# Fitting an antibody to an acidic and aromatic site on a DUF1364 protein

This site on a DUF1364 domain-containing protein posed a mixed chemical problem. Glutamates alternated with phenylalanines where a loop ran into a helix, so an antibody had to cover greasy rings while also accommodating charged groups that are costly to take out of water. All the structures and binding outcomes here were computed, and none was measured.

Target sequence: MSRLTKLARGRECQVRLPCCNHNVETTVLAHYRLAGTCGIGMKPNDLQGAWACSACHDEIDRRTRIFEPEFVRLAHAEGVLRTIDILIKEAAIKL

Starting antibody Fv: VH: QITLKESGPTLVKPTQTLTLTCTFSGFPLNALGMGISWIRQPPGKALEWLALIYSSDSRRNNPSLKSRLTVTKDTSKNQVVLTMTNMDPVDTATYYCARFDVRKGFDYWGQGTLVTVSS VL: DIQMTQSPSSLSTSVGDRVTITCRASQGIRNMLAWYQQKPGKAPKLLIYEASKLQSGVASRFSGSGSGTDFTFTISSLQPEDVATYFCQQLISSPRTFGQGTKLEIK

Predicted starting complex, target first:
């Protein structure tokens, strides 16, 4: 398990879909796939991930389909940006 | 300055196909969760959502009009086109195009164009 | 399809009065609701999104509240320029249905 994946443990969800359960015990690093930033069939790097509670993660993976994919994808992307901002502010990554 | 403008015929005969073009400026249609939508309003009546095309090219049509509607975009021309088949006098309305934001709804609207369907 | 029911259908009040308009969804839409103002002969203008957030450039006398199925739009002190028809709209799923509208007039 990578350093950044471990850092997601116990963290507040940054995806914040209206279905967010706010349960920090369920938080994982949910990788965001964007064409041109990783190879076909490869995972994105761990900075392209958001801290996501189980409810938001289920929406991201389409295991539940409460919201349209376009809304879920926007929320996921914003979650990535918020997660990166926190990591920088905590000096877990350096600019 | 963000603008949208509807263009196309203002008079259409029953059974004909309506083609309306939305020309927009002041923003690129490339943001996640952004789209262009068509909404109509019969005189004195409520707004009716018709169709949406996202920047990703994902499309949604009002199921009550399902097979009658086609929405396409040409991002090189900043245009979105609505095609509506088999027009009927009940389709007489002001037709708007509007910018869609998946969190906010319709934050910018065109001025609208009245389309009258009659013999 | 999610039906959006507004009440009242029309309303006539005085300048300075508090105005309340309600909107009910036929099923839960969480906070995914917008309010629009439409003046005669004009396109609608977005006032409120996510049930309670004020759109940029909109006067602070406008507010919204609610979640789930029951929503309220309020003008704290009616101004002459607020004469318009007001619409709610759900944004959770397609078709993104509108309420029937509330026509607001000043006595």
């Amino acid at each position: 398990m990578s350093r950044l994946t471990k850092l997601a443990r116990g963290r507040e969800c940054q995806v914040r879909l209206p279905c967010c359960n706010h349960n920090v015990e369920t938080t994982v690093l949910a990788h965001y796939r964007l064409a041109g930033t990783c190879g076909i069939g490869m995972k994105p790097n761990d900075l392209q991930g958001a801290w996501a509670c189980s409810a938001c993660h289920d929406e991201i993976d389409r295991r539940t389909r409460i919201f349209e994919p376009e809304f879920v994808r926007l929320a996921h992307a914003e979650g990535v940006l918020r997660t990166i901002d926190i990591l920088i502010k905590e000096a877990a990554i350096k600019l | 300055q963000i603008t949208l403008k509807e263009s196309g015929p203002t008079l259409v005969k029953p059974t004909q196909t309506l083609t309306l073009t939305c020309t927009f400026s002041g923003f690129p249609l490339n943001a996640l969760g952004m789209g262009i939508s068509w909404i109509r309003q019969p005189p004195g009546k409520a707004l009716e959502w018709l169709a949406l095309i996202y920047s990703s090219d994902s499309r949604r049509n009002n199921p009550s009009l399902k097979s009658r509607l086609t929405v396409t975009k040409d991002t090189s021309k900043n245009q979105v086109v609505l095609t509506m088949t088999n027009m009927d006098p009940v389709d007489t309305a002001t037709y708007y195009c509007a910018r869609f934001d998946v969190r906010k709804g319709f934050d910018y609207w065109g001025q609208g164009t009245l389309v009258t369907v009659s013999s | 399809d999610i039906q959006m029911t507004q009440s009242p259908s029309s309303l006539s009040t005085s300048v300075g009065d508090r105005v309340t308009i309600t909107c009910r969804a036929s099923q839960g839409i969480r906070n995914m609701l917008a309010w629009y103002q439409q003046k005669p002969g004009k396109a609608p203008k977005l006032l409120i999104y996510e049930a309670s957030k004020l759109q940029s450039g909109v006067a602070s006398r406008f507010s919204g509240s609610g979640s789930g199925t029951d929503f309220t739009f309020t003008i704290s002190s009616l101004q002459p320029e607020d004469v318009a028809t007001y619409f709610c709209q759900q944004l959770i799923s397609s078709p993104r249905t509108f309420g029937q509208g509330t026509k607001l007039e000043i006595k």

Residues are numbered sequentially along each chain rather than by an antibody scheme. Antibody residues are marked heavy or light.

In the starting model, heavy Y54, S58 and R60 and light S94 and R96 gathered around target E68 and E70. Light R30, M32 and I92 covered target F67, while light M32 and heavy V102 and R103 met target F71. Heavy L32 lay farther along the helix. This design served as the first lead.

## 1. Heavy L32Y/light R96Y

The heavy L32Y/light R96Y mutant was predicted to be a much weaker binder than the starting design. Heavy L32, in CDR-H1, had rested against target R73 and L74, and light R96, in CDR-L3, had formed a salt bridge with target E68. With tyrosine at both positions, the antibody could not be placed reliably on the target. Added bulk, lost charge or both may have been responsible, and the pair was set aside.

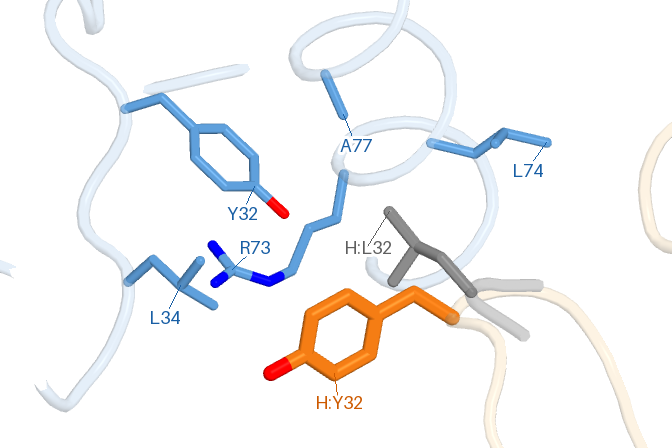
Heavy L32Y laid onto the earlier pose near target R73, L74 and A77, with the old side chain gray, the new one orange and target residues blue. The close-ups each come from a single predicted structure, whose polar contacts are dashed; only those that persist from model to model count as bonds in the text.

## 2. Light R96F

With light R96F, modelled binding to the target rose. The salt bridge to target E68 gave way to a phenyl ring lying against that glutamate. Since heavy R60 still supplied a countercharge, packing may have been worth more here than another arginine.

Nearby contacts shifted too. Heavy Y54 settled against target E68, and target E70 traded its bonds with heavy S58 and R60 for a hydrogen bond from heavy S56 and contact with heavy V102. Heavy R103 also ceased to sit close to the like charge of target R82. This mutant became the current lead.

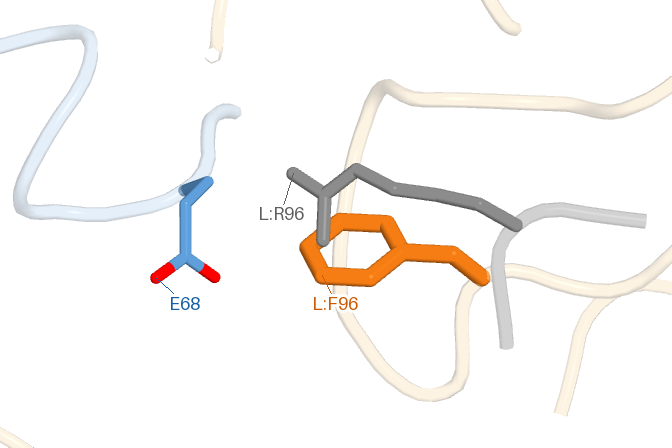
Light R96F beside target E68.

## 3. Light M32V

Light M32V amounted to a large downgrade in predicted binding. The methionine, in CDR-L1, had reached both target F67 and F71, whereas valine reached only F67. Both side chains are hydrophobic, but methionine is long and flexible while valine is short and branched, so the loss probably came down to reach. Methionine stayed.

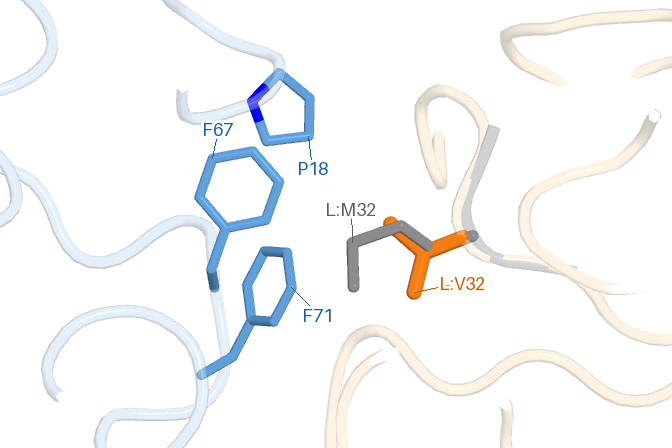
Light M32V with target P18, F67 and F71.

## 4. Light S93R

The light S93R mutant was a stronger binder than the current lead, as modelled. Serine at this CDR-L3 position had only grazed target I66, but arginine formed a hydrogen bond to that residue's backbone. Its length probably brought a donor within range of the loop, a reminder that even a hydrophobic target residue offers polar main-chain atoms. The swap joined light R96F in the current lead.

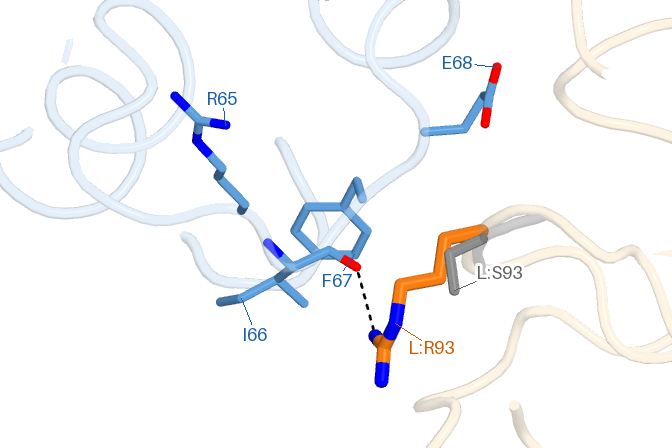
Light S93R beside target R65, I66, F67 and E68.

## 5. Heavy S56R

When heavy S56R was tried, computed binding dropped sharply. The serine, in CDR-H2, had donated a hydrogen bond to target E70. Arginine might seem a natural partner for a glutamate, yet the mutant had no dependable pose. A long side chain may not have fitted where a small hydroxyl already reached, and serine was kept.

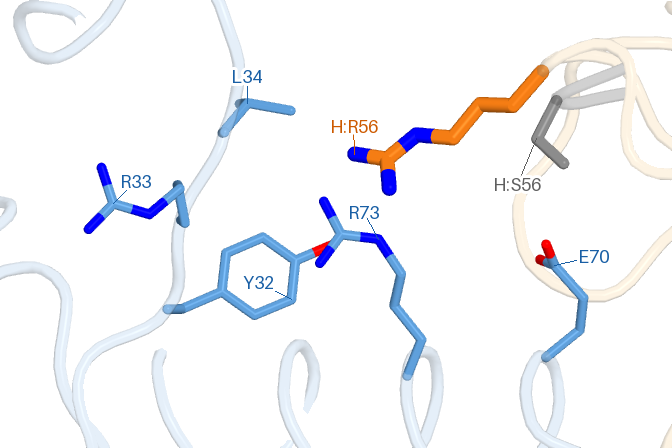
Heavy S56R laid onto the earlier pose near target Y32, R33, E70 and R73.

## 6. Light F96A

Light F96A counted as a major downgrade to expected binding. The phenylalanine had lain against target E68, while alanine held no consistent contact and the antibody adopted a different pose. Trimming the side chain to a methyl group probably removed a support that helped set the binding orientation. The current lead kept its ring.

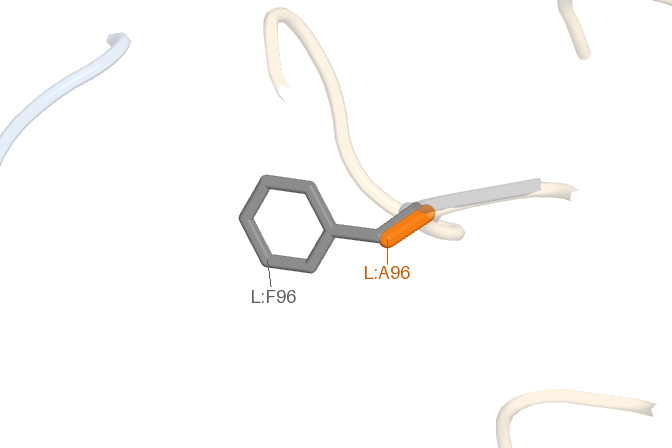
Light F96A, with the old binder laid onto the new pose and no target residue close enough to draw.

## 7. Heavy R60Y

The heavy R60Y mutant was predicted to bind far more weakly than the current lead. This CDR-H2 arginine had formed a salt bridge with target E68, and no trustworthy complex emerged without it. Tyrosine can donate a hydrogen bond but has no positive charge. With light R96 already gone, the glutamate may have depended on heavy R60 for charge balance, and the swap was dropped.

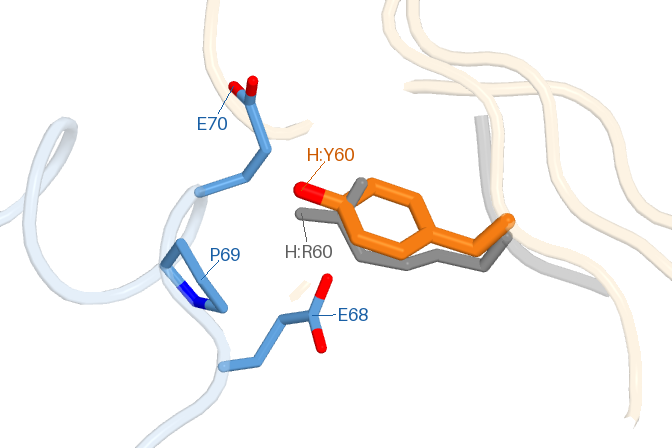
Heavy R60Y laid onto the earlier pose beside target E68, P69 and E70.

## 8. Heavy S56D

With heavy S56D, binding fell steeply in the model. The hydroxyl that had bonded to target E70 became a carboxylate, and the antibody's placement turned uncertain. Aspartate is fairly small, but it normally cannot donate that hydrogen bond and would be expected to repel the glutamate. Neither charge had substituted for serine, which remained in place.

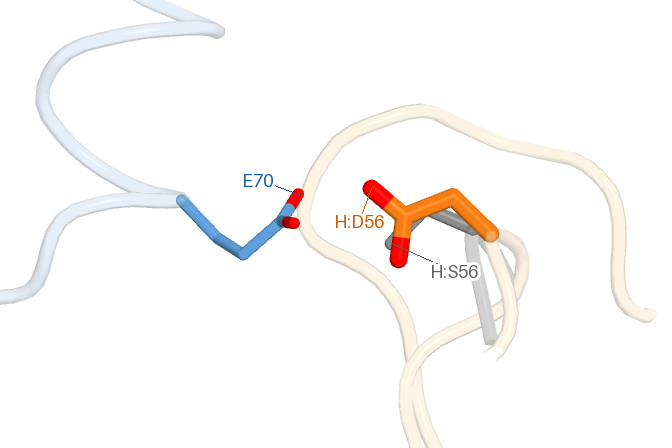
Heavy S56D laid onto the earlier pose next to target E70.

## 9. Heavy L32D

Heavy L32D was a severe downgrade to predicted binding. Leucine had leaned on target R73 and L74, and the aspartate mutant gave no reliable arrangement. Although target R73 is positive, its stem is hydrocarbon, and together with L74 it probably presented a surface better suited to a nonpolar partner. Leucine was retained.

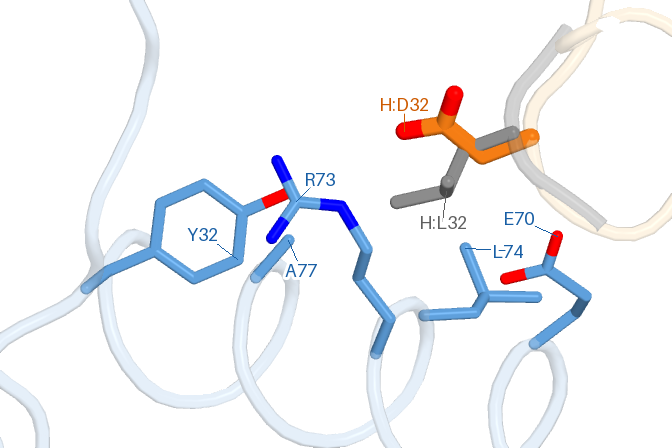
Heavy L32D with target E70, R73, L74 and A77.

## 10. Light R30V/M32V

The light R30V/M32V mutant was computed to be a weaker binder than the current lead and was not kept. Light R30, in CDR-L1, had lain across target P18, C19 and F67 and hydrogen-bonded to the P18 backbone. Valine there lost that bond and the C19 contact. Light V32 again fell short of target F71, while heavy V102 gained contact with target E68.

Shorter side chains apparently covered this patch less well. The setback was milder than that of light M32V alone, but the two were made on different leads, and the contacts did not clearly explain the difference.

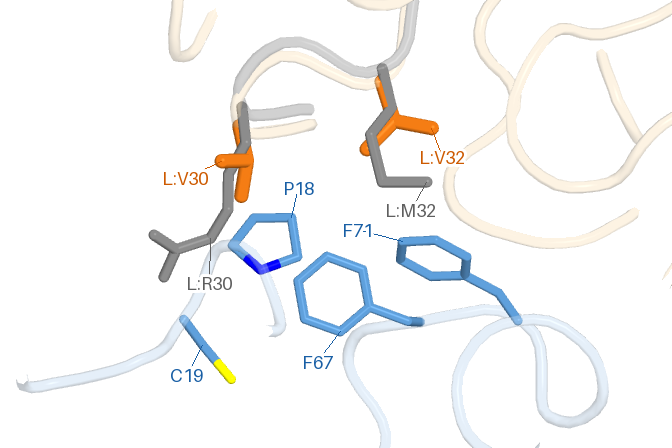
Light R30V/M32V with target P18, C19, F67 and F71.

## 11. Heavy L32Y

When heavy L32Y was tried alone, predicted binding dropped a long way. Tyrosine kept the contacts with target R73 and L74 and even added E70. Elsewhere, however, heavy Y54 no longer nestled against target E68, and light R30 lost its hydrogen bond to the target P18 backbone. The larger ring may have nudged the whole antibody out of register, so that a local gain cost more at a distance. The current lead was unchanged.

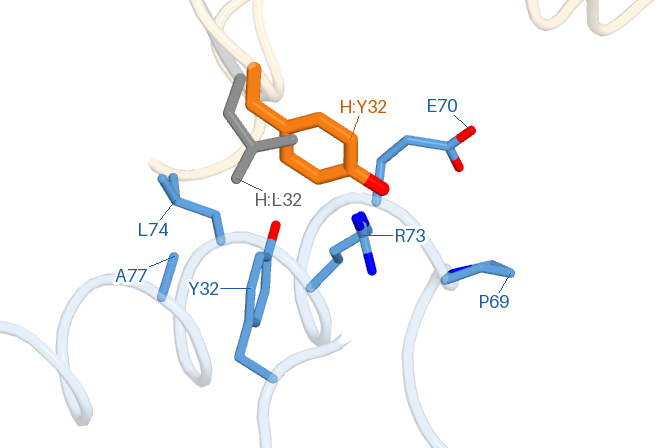
Heavy L32Y among target P69, E70, R73 and L74.

## 12. Heavy Y54H

Heavy Y54H came out as a large downgrade to modelled binding. This CDR-H2 tyrosine had hydrogen-bonded to target E68 while lying against both E68 and E70. The histidine mutant could not be positioned with any certainty. Histidine is also aromatic and polar, but it is shorter and probably could not do both jobs at once, so tyrosine stayed.

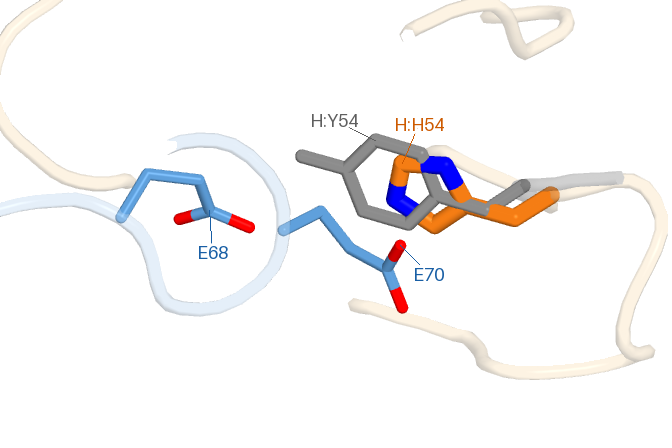
Heavy Y54H laid onto the earlier pose beside target E68 and E70.

## 13. Heavy R103G

The heavy R103G mutant was a far weaker binder than the current lead, by prediction. In the lead, this CDR-H3 arginine lay over target F71 and L74 and formed a salt bridge with E78. Glycine only brushed target F71, and a new contact between heavy V102 and target E68 did not compensate. The swap removed packing and charge together and may also have loosened the loop, so the cause remained open. It was not carried forward.

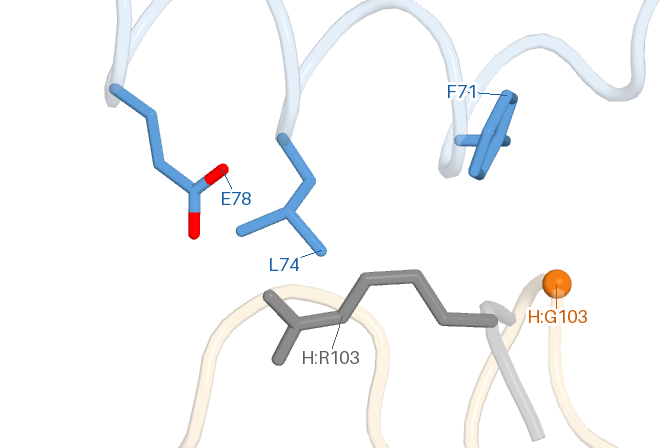
Heavy R103G with target F71, L74 and E78.

## 14. Heavy R60F

With heavy R60F, expected binding fell sharply. Phenylalanine could not reproduce the salt bridge to target E68, and no credible pose was found. The result echoed that of tyrosine, suggesting that the position needed arginine's charge, its slender shape or both. The current lead kept arginine.

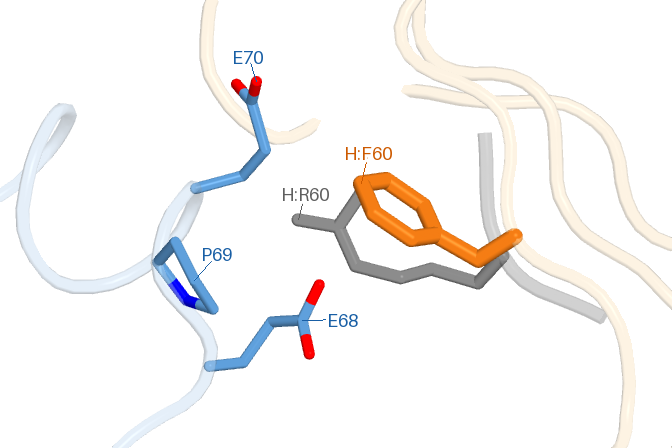
Heavy R60F laid onto the earlier pose near target E68, P69 and E70.

## 15. Heavy Y54F/S56Y

Heavy Y54F/S56Y was a steep downgrade in computed binding. One swap removed the hydroxyl suited to bonding with target E68, and the other put a large ring where serine had bonded to target E70. The resulting complex was too uncertain to interpret. Either change could have disturbed the fit of CDR-H2 around the glutamates, and neither was kept.

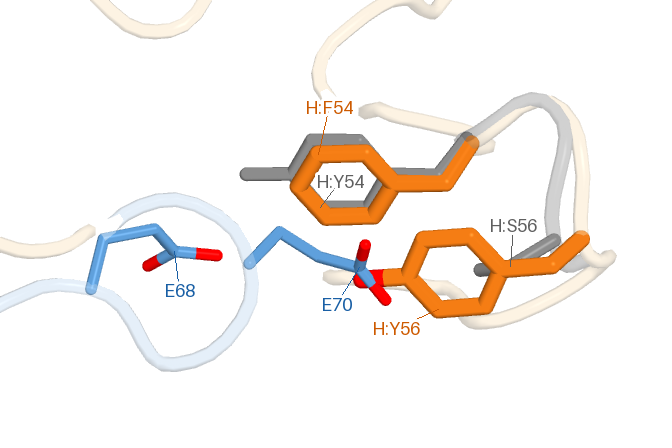
Heavy Y54F/S56Y laid onto the earlier pose beside target E68 and E70.

## 16. Heavy R60I/R103L

The heavy R60I/R103L mutant was modelled as a much weaker binder than the current lead. The arginines had formed salt bridges with target E68 and E78, respectively, and their hydrophobic replacements left the antibody without a convincing pose. Earlier results made the loss of heavy R60 a plausible cause, but the leucine could not be judged separately. Both swaps were discarded.

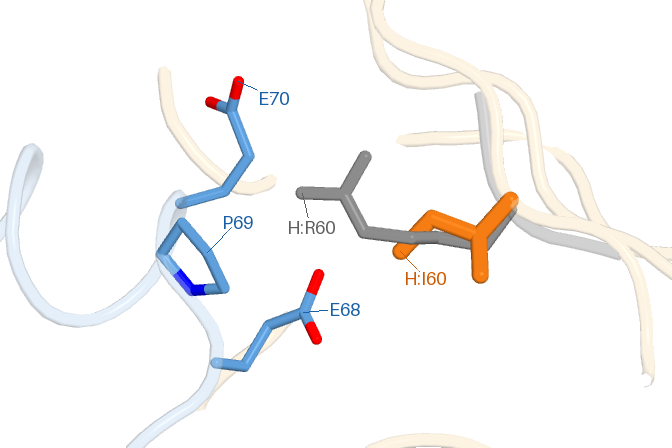
Heavy R60I laid onto the earlier pose near target E68, P69 and E70.

## 17. Heavy R103I/light R30Y

When heavy R103I/light R30Y was tried, predicted binding rose. Heavy I103 gave up the salt bridge to target E78 but stayed against F71 and L74. Light Y30 gave up the hydrogen bond to the target P18 backbone but still covered P18, C19 and F67.

Both arginines may have served mainly as packing surfaces, a job that isoleucine and tyrosine can do without drawing a charge out of water. That reading also fitted the losses with glycine at heavy 103 and the pair containing valine at light 30. Neither swap was tested alone, so the gain belonged to the pair, which entered the current lead.

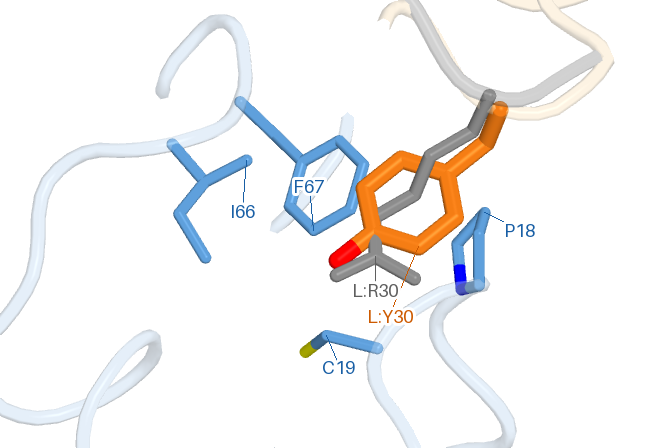
Light R30Y with target P18, C19, I66 and F67.

## 18. Heavy Y54R/light F96E

Heavy Y54R/light F96E represented a large downgrade to predicted binding. Both original rings had pressed against target E68, with the tyrosine also hydrogen-bonding to it and touching target E70. No reliable pose survived their replacement. Lost aromatic packing and a new negative charge beside target E68 were both plausible causes, and the pair was set aside.

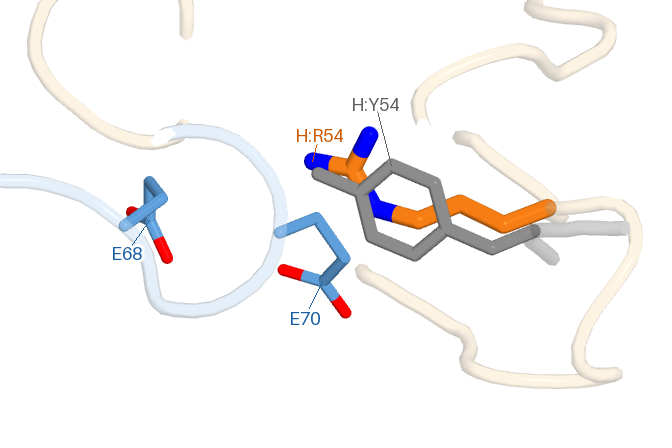
Heavy Y54R beside target E68 and E70.

## The final lead

The best design overall was mutant 17, which carried heavy R103I and light R30Y/S93R/R96F. It was predicted to bind far better than the starting antibody, and its interface was modelled with confidence.

Final sequence: VH: QITLKESGPTLVKPTQTLTLTCTFSGFPLNALGMGISWIRQPPGKALEWLALIYSSDSRRNNPSLKSRLTVTKDTSKNQVVLTMTNMDPVDTATYYCARFDVIKGFDYWGQGTLVTVSS VL: DIQMTQSPSSLSTSVGDRVTITCRASQGIYNMLAWYQQKPGKAPKLLIYEASKLQSGVASRFSGSGSGTDFTFTISSLQPEDVATYFCQQLIRSPFTFGQGTKLEIK

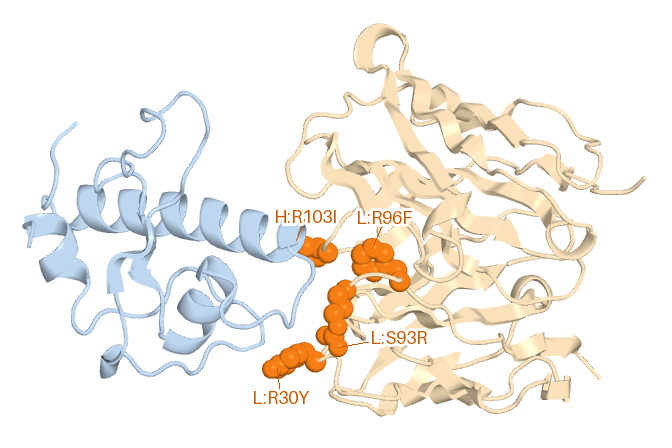
The whole final complex, with the target pale blue, the antibody pale orange and the side chains that differ from the start as orange spheres.

## What this target wants from a binder

The predictions favored surrounding target E68 with a mix of partners: a positive charge from heavy R60, a ring and hydrogen bond from heavy Y54, and a nonpolar ring at light 96, supported by backbone hydrogen bonds involving light I92 and S94. Beside target E70, they favored a small neutral donor, serine, at heavy 56. A long donor, arginine, at light 93 reached the backbone of target I66.

Around this polar center, they favored hydrophobic side chains of matching size. Leucine suited heavy 32 against target R73 and L74, and methionine at light 32 spanned target F67 and F71, with light I92 and heavy V102 alongside. Isoleucine at heavy 103 and tyrosine at light 30 were favored as a pair, the former over target F71 and L74 and the latter over target P18, C19 and F67.

The predictions disfavored replacing heavy R60 or Y54, putting charge or bulk at heavy 56, and placing an acid or a large ring at heavy 32. They also disfavored cutting back light 32, light 96 or heavy 103 so far that the side chain lost its reach across the target.